A lysine projects from a helix of our target, a DUF4219 domain-containing protein from Agaricales, offering a binder both a positive tip and a long hydrocarbon stem. Facing it is a nanobody of 119 residues. Every structure and binding outcome here is a computer's prediction, and none is measured.

The target sequence: MSDTTSTNVYRIDPLLGAENYAVWKIKMTDILTDQSLLEYADGSSKPPEKDDAALAAWKTKDRKALSTIRLRVGDGPLVYIAGATTSKQAWDALSVDVRSA

The starting nanobody: EVQLVESGGGLVQPGGSLRLSCAASGRTSNVDLIGWFRQAPGQEREFVALINWPGGITDYSDSAKGRFTISRDNAKNTVYLQMNSLKPEDTGVYFCAASDQDSIEFSYWGQGTQVTVSS

This is the structural model for those sequences.
Amino acid sequence: MSDTTSTNVYRIDPLLGAENYAVWKIKMTDILTDQSLLEYADGSSKPPEKDDAALAAWKTKDRKALSTIRLRVGDGPLVYIAGATTSKQAWDALSVDVRSA
Amino acid sequence: EVQLVESGGGLVQPGGSLRLSCAASGRTSNVDLIGWFRQAPGQEREFVALINWPGGITDYSDSAKGRFTISRDNAKNTVYLQMNSLKPEDTGVYFCAASDQDSIEFSYWGQGTQVTVSS
């Protein structure tokens, strides 16, 4: 049952620009929350400092959060986050560069 | 609830190769990460490599980069560690471990498989 739920529930209209940012943000936040990834995008989870395994795990979750965001951003806004290396960098950049455009 | 079984360890000469397998069973739907760890006698367990479940994102320790490859066979519910260019310092017991979707801590552990690299 889990495969059907995760695939179909997560399909949303991609971010195109300021015109759909607010709705896109609500849906994207719901997706990230459901996957336990929002804390990486909003910055409330910090990389652990002293445990190599935990740091590697944290980085892997953050990369998944970043990928999840990028796959739901249209080609135009995607250019603004193509260089982002963390999910927080991408999340914040869309808030600044797309919401107001 | 999640069982992990390692296999593929053995005795190998320096420069040789081994492929370890980690078969996952039980309630694997919540497993998010699977990793390999190793422990030499008298030393702390150290991280080697990890892969996310259902897979594609990997990370490696500095000692593993360029020599070891972690991969996954989704159909077999199995994670592999291909170890090339083995050195005596790679000797130890290799453990497979798994974490849940909402944790960066590894909660499920296999029993381990011995790897011995000696001339």

We number each chain sequentially, without an antibody numbering scheme. That lysine is the target's K61, on a helix that also displays A53, A54, A56, A57, W58, K59, T60, R63 and K64. The nanobody meets it with all three CDR loops, while framework residues F37 and F47 rest on the alanine end. Each step modifies the reference, meaning the best design so far, and every substitution is in the nanobody.

We begin with D32Q+L50G+S103T, and computed binding goes sharply down. In the reference, D32 forms a salt bridge with the target's K61, L50 covers A56, A57 and T60, and S103 only grazes K61. The variant has no reliable placement. Losing a charge pair or a hydrophobic side chain could each be costly, but we cannot separate them.

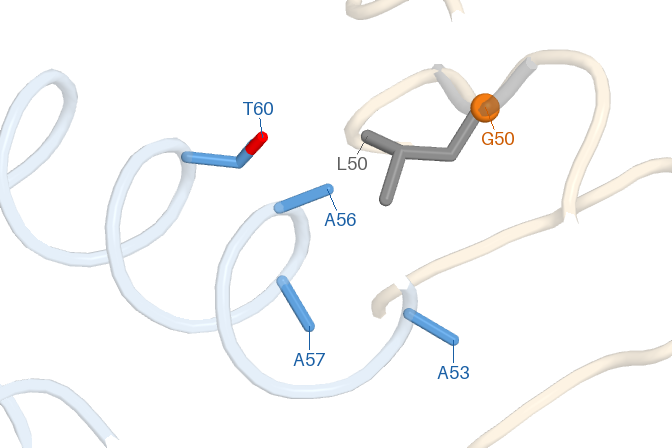
L50G by target A53, A56, A57 and T60, with the variant laid onto the earlier pose, the old side chain gray, the new orange and the target's residues blue. In every panel, a dashed line is a polar contact in that particular model; the description keeps to bonds found in a majority of the models.

The next step, L33V+D100I+D102F, scores below the reference. L33 in CDR1 lies across the target's A57, T60 and K61, the backbone of D100 hydrogen-bonds to K61, and D102 brushes S36 and K61. Valine shortens the first, and hydrophobic groups replace both acids. With the variant's position uncertain, the cause remains open.

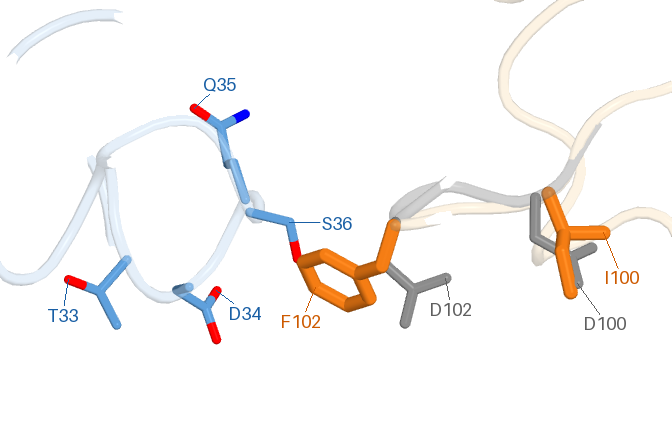
D102F and D100I laid onto the earlier pose, near target T33, D34, Q35 and S36.

With I57L, the modelled interaction gets much stronger. In CDR2, isoleucine sits against the target's T60, R63 and K64, and leucine keeps T60 and R63. The contacts alone don't explain the gain. Leucine branches farther from the backbone, which may fit better against threonine and the stem of arginine. This design becomes the reference.

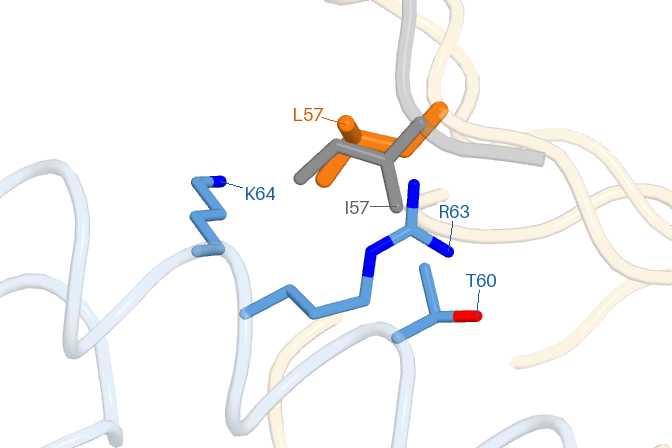
I57L beside target T60, R63 and K64.

S99V is predicted to impair binding. The serine in CDR3 has no lasting contact with the target, and valine only just reaches K61. Meanwhile the nanobody's E105 comes close to the target's D51. Repulsion between these acids may contribute, and we keep serine for now.

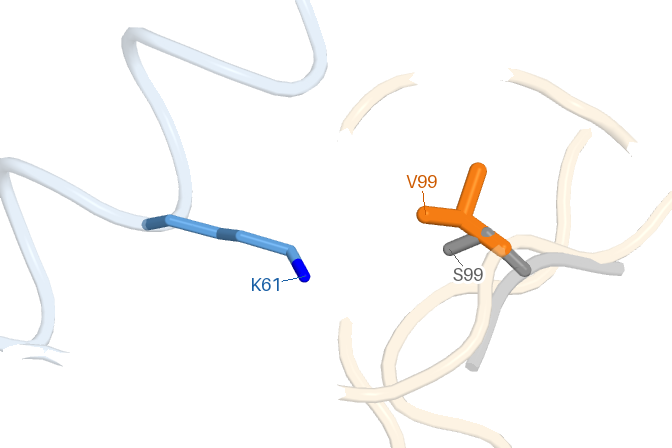
S99V near target K61.

V31I+D32N+L57I+I104F is far inferior by the score, and no dependable pose emerges. V31 has no regular partner, but D32 now pairs with both K61 and K64 of the target, and asparagine lacks its charge. L57I undoes the earlier gain. Phenylalanine may also crowd the spot where I104 nestles against P48, A54, A57, W58 and K61.

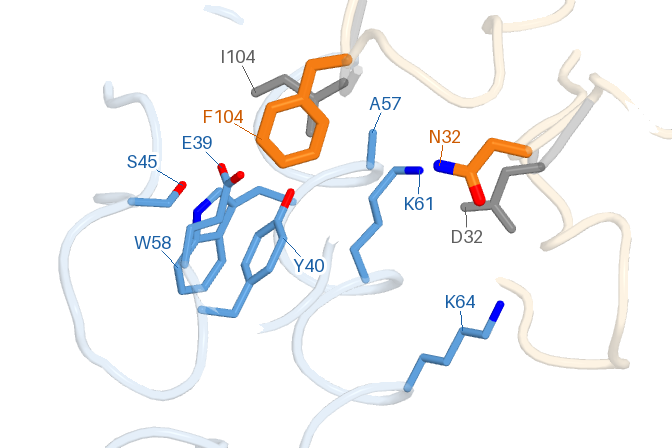
I104F and D32N laid onto the earlier pose, among target E39, Y40, S45, A57, W58, K61 and K64.

Computed binding goes down with Q101Y. The glutamine in CDR3 lies against the target's Q35 and hydrogen-bonds to the backbone of D34 and Q35. Tyrosine gives those up and leans on S36, keeping the backbone bond to K61. Either the lost bonds or the bulk of the ring could be responsible.

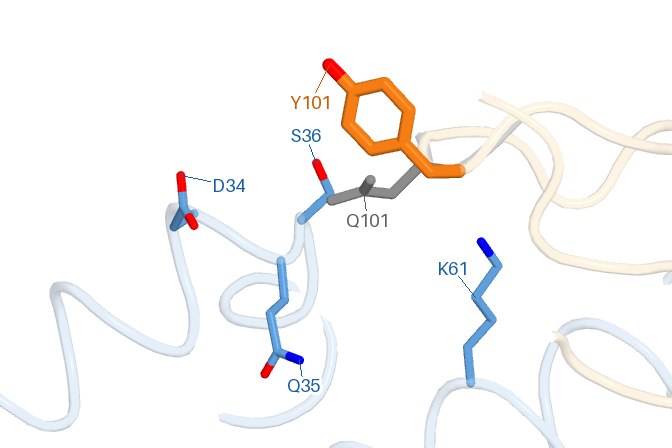
Q101Y with target D34, Q35, S36 and K61.

S99V+D100A+S103T is predicted to improve binding. V99 again skims the target's K61, and positions 100 and 103 hydrogen-bond to it through the backbone both before and after. The nanobody's D32 also gains packing against that lysine. Since S99V alone is unfavorable, the benefit presumably involves one or both of its companions, perhaps through the shape of CDR3. All three enter the reference.

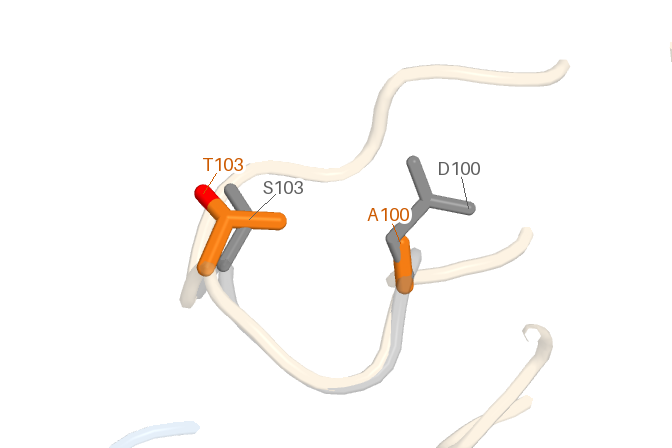
D100A and S103T, with no target residue close enough to be drawn.

For D32W+L50N+P54H+F106Y, the modelled interaction gets much weaker. Tryptophan cannot reproduce the salt bridges from D32 to the target's K61 and K64, and asparagine puts a polar amide where L50 covers A56, A57 and T60. P54 has no consistent contact, while F106 rests on A53. The variant cannot be placed with confidence, so these are suspects only.

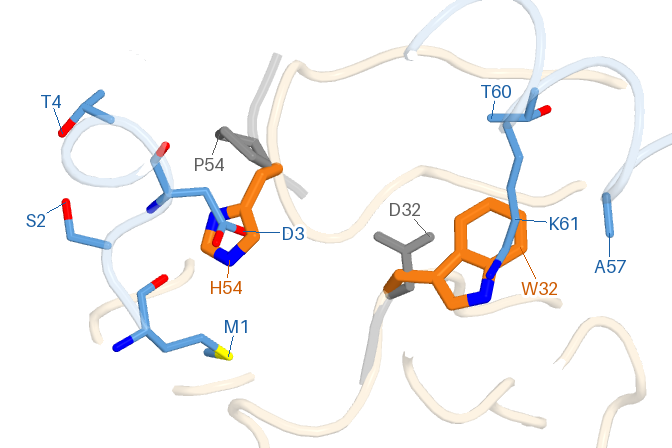
D32W and P54H laid onto the earlier pose, with target M1, S2, D3, T4, A57, T60 and K61.

Q101P scores about level with the reference. Proline gives up the packing and hydrogen bond at the target's Q35 but retains the backbone bond to K61. Glutamine's side-chain contacts therefore look dispensable, unless a stiffer loop makes up for them. Lost bonds alone probably do not account for the tyrosine result. The reference is unchanged.

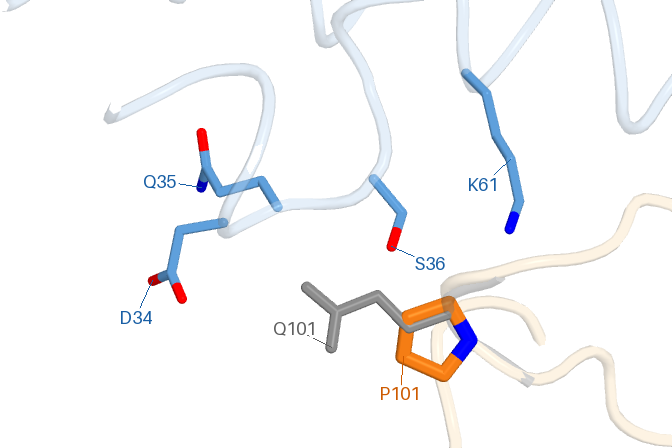
Q101P with target D34, Q35, S36 and K61.

With G56D+Q101P+I104V+S107D, computed binding goes up. D56 brings a negative charge just within reach of the target's K64, and P101 keeps the backbone bond to K61. V104 holds on to A57 and W58 but releases P48 and A54, and position 107 stays off the interface. D32 loses its packing on K61 and its bridge to K64.

The contacts offer no clear explanation. Added acids may suit this basic helix, but only Q101P has been tried alone, with little effect. We carry all four forward.

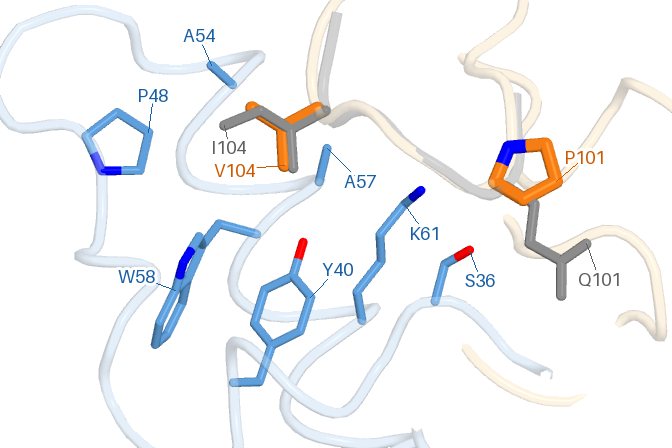
I104V and Q101P among target S36, Y40, P48, A54, A57, W58 and K61.

F106Y leaves the modelled interaction essentially unchanged. Both rings sit on the target's A53, and tyrosine adds a hydrogen bond to that residue's backbone. A new bond need not bring a net gain, perhaps because its partners must first give up water. Phenylalanine stays.

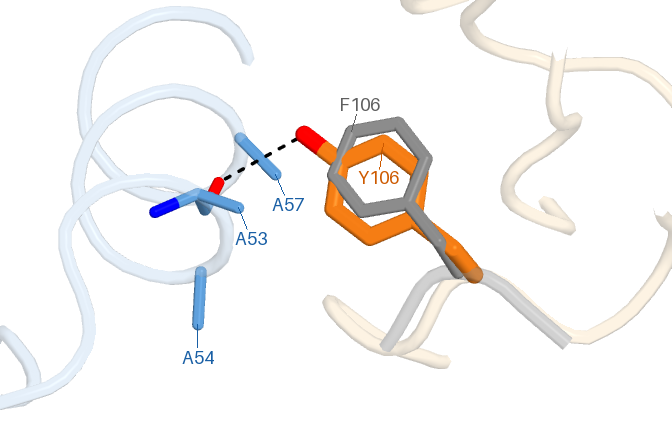
F106Y by target A53, A54 and A57.

D32T+A100R+F106H scores far below the reference and yields no trustworthy pose. Threonine removes the charge that pairs with the target's K61. Arginine adds a positive charge where the backbone of A100 binds that same lysine, and histidine offers A53 a smaller, more polar ring. Any of these could contribute.

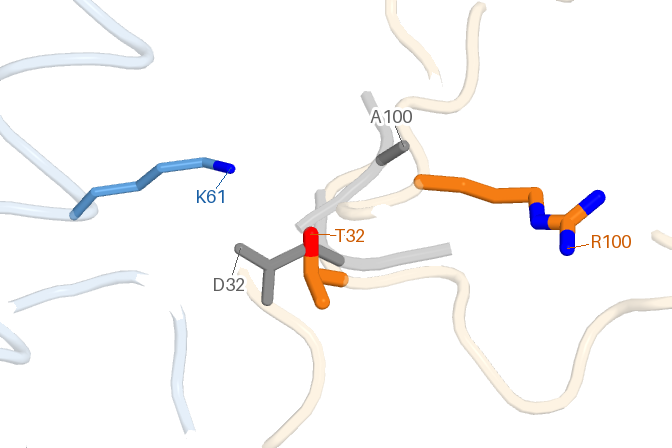
D32T and A100R laid onto the earlier pose, near target K61.

L33G is inferior by the score. Leucine spans the target's A57, T60 and K61, whereas glycine scarcely reaches T60, and the nanobody shifts. Its L50 loses A57 and T60, and its L57 loses T60. New salt bridges, from D32 to the target's K64 and from D56 to R63, do not compensate, nor does F47 meeting the target's D52. L33 appears to brace its neighbors' packing.

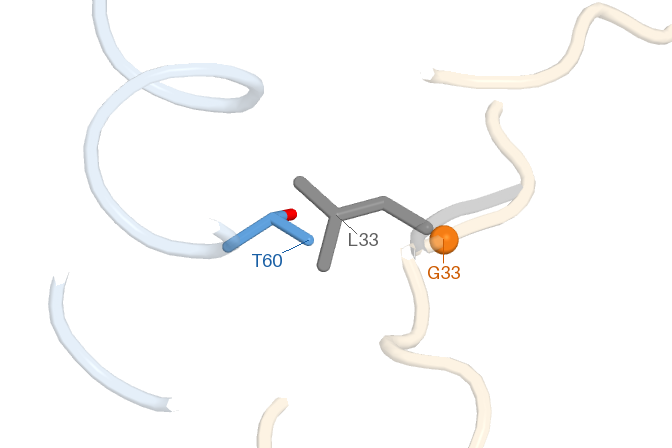
L33G near target T60, with the old binder laid onto the new pose.

T28A+T58Q+D59T is predicted to impair binding severely. Position 28 has no stable contact either way, and position 58 keeps its backbone hydrogen bond to the target's R63. T59 still touches A56, but trades the salt bridge with K59 for hydrogen bonds to T60 and R63, while D32 regains packing on K61. The lost charge pair is a plausible cause, though it is not tested alone.

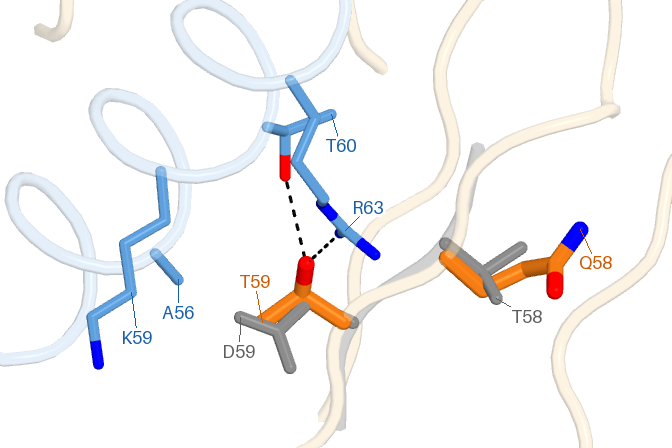
D59T and T58Q with target A56, K59, T60 and R63.

Computed binding goes down steeply with F106M. Phenylalanine rests on the target's A53, while methionine merely brushes A53 and A57. The nanobody's F47 also loses A53, and L50 loses A57 and T60. New contacts, from D59 to T60 and R63 and from V104 to A54, do not offset this. Since tyrosine is tolerated, a flat, rigid ring probably supports this part of the interface.

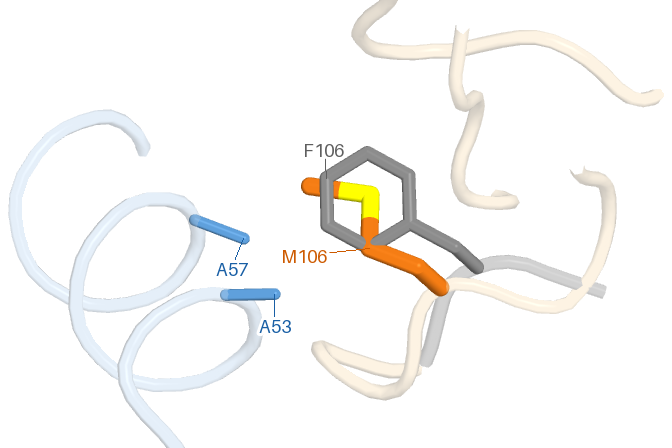
F106M by target A53 and A57.

D56Y+T103S+F106A is far inferior by the score, with no credible placement on the target. Tyrosine removes the acid near the target's K64, serine trims a residue whose backbone binds K61, and alanine deletes the ring over A53. The methionine result makes the ring a likely factor, although all three change together.

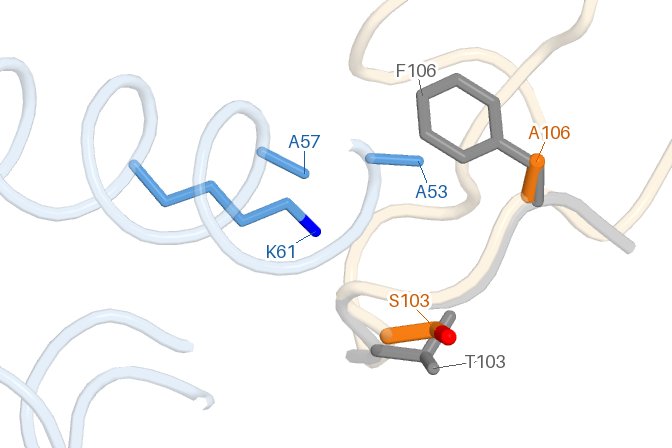
T103S and F106A with target A53, A57 and K61.

The best design overall is thus the reference that combines I57L, S99V+D100A+S103T and G56D+Q101P+I104V+S107D. It scores far above the start, and its modelled interface is confident.

Its sequence: EVQLVESGGGLVQPGGSLRLSCAASGRTSNVDLIGWFRQAPGQEREFVALINWPGDLTDYSDSAKGRFTISRDNAKNTVYLQMNSLKPEDTGVYFCAAVAPDTVEFDYWGQGTQVTVSS

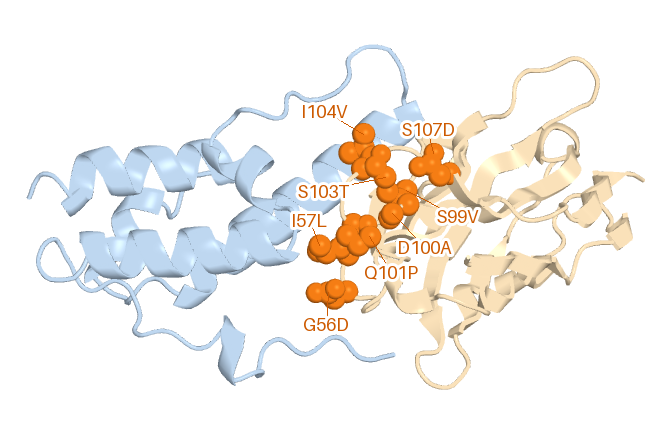
The whole final complex, with the target pale blue, the binder pale orange and side chains that differ from the start as orange spheres.

So what does this target want? The predictions favor hydrophobic cover along its alanine-rich helix. Over the target's A53, that means an aromatic ring at nanobody position 106, phenylalanine or tyrosine, alongside F37 and F47. Around A57 and T60, it means the leucines at 33 and 50, with valine at 104 sufficient against W58. At 57, beside T60, R63 and K64, leucine is clearly preferred to isoleucine. The evidence for 33, 57 and 106 comes from single substitutions, and that for 50 and 104 only from combinations.

Around this packing, the favored designs answer the target's lysines with acids, D32 for K61 and D59 for K59. Every variant lacking either scores far lower, though always with other substitutions present. K61 also bonds to the CDR3 backbone at 100, 101 and 103, and R63 to the backbone at 58. Position 101 accepts glutamine or proline better than tyrosine.

The predictions argue against stripping the side chain from 33 or replacing the ring at 106 with a flexible chain. They also caution against counting on extra hydrogen bonds or salt bridges to make up for lost packing on the helix.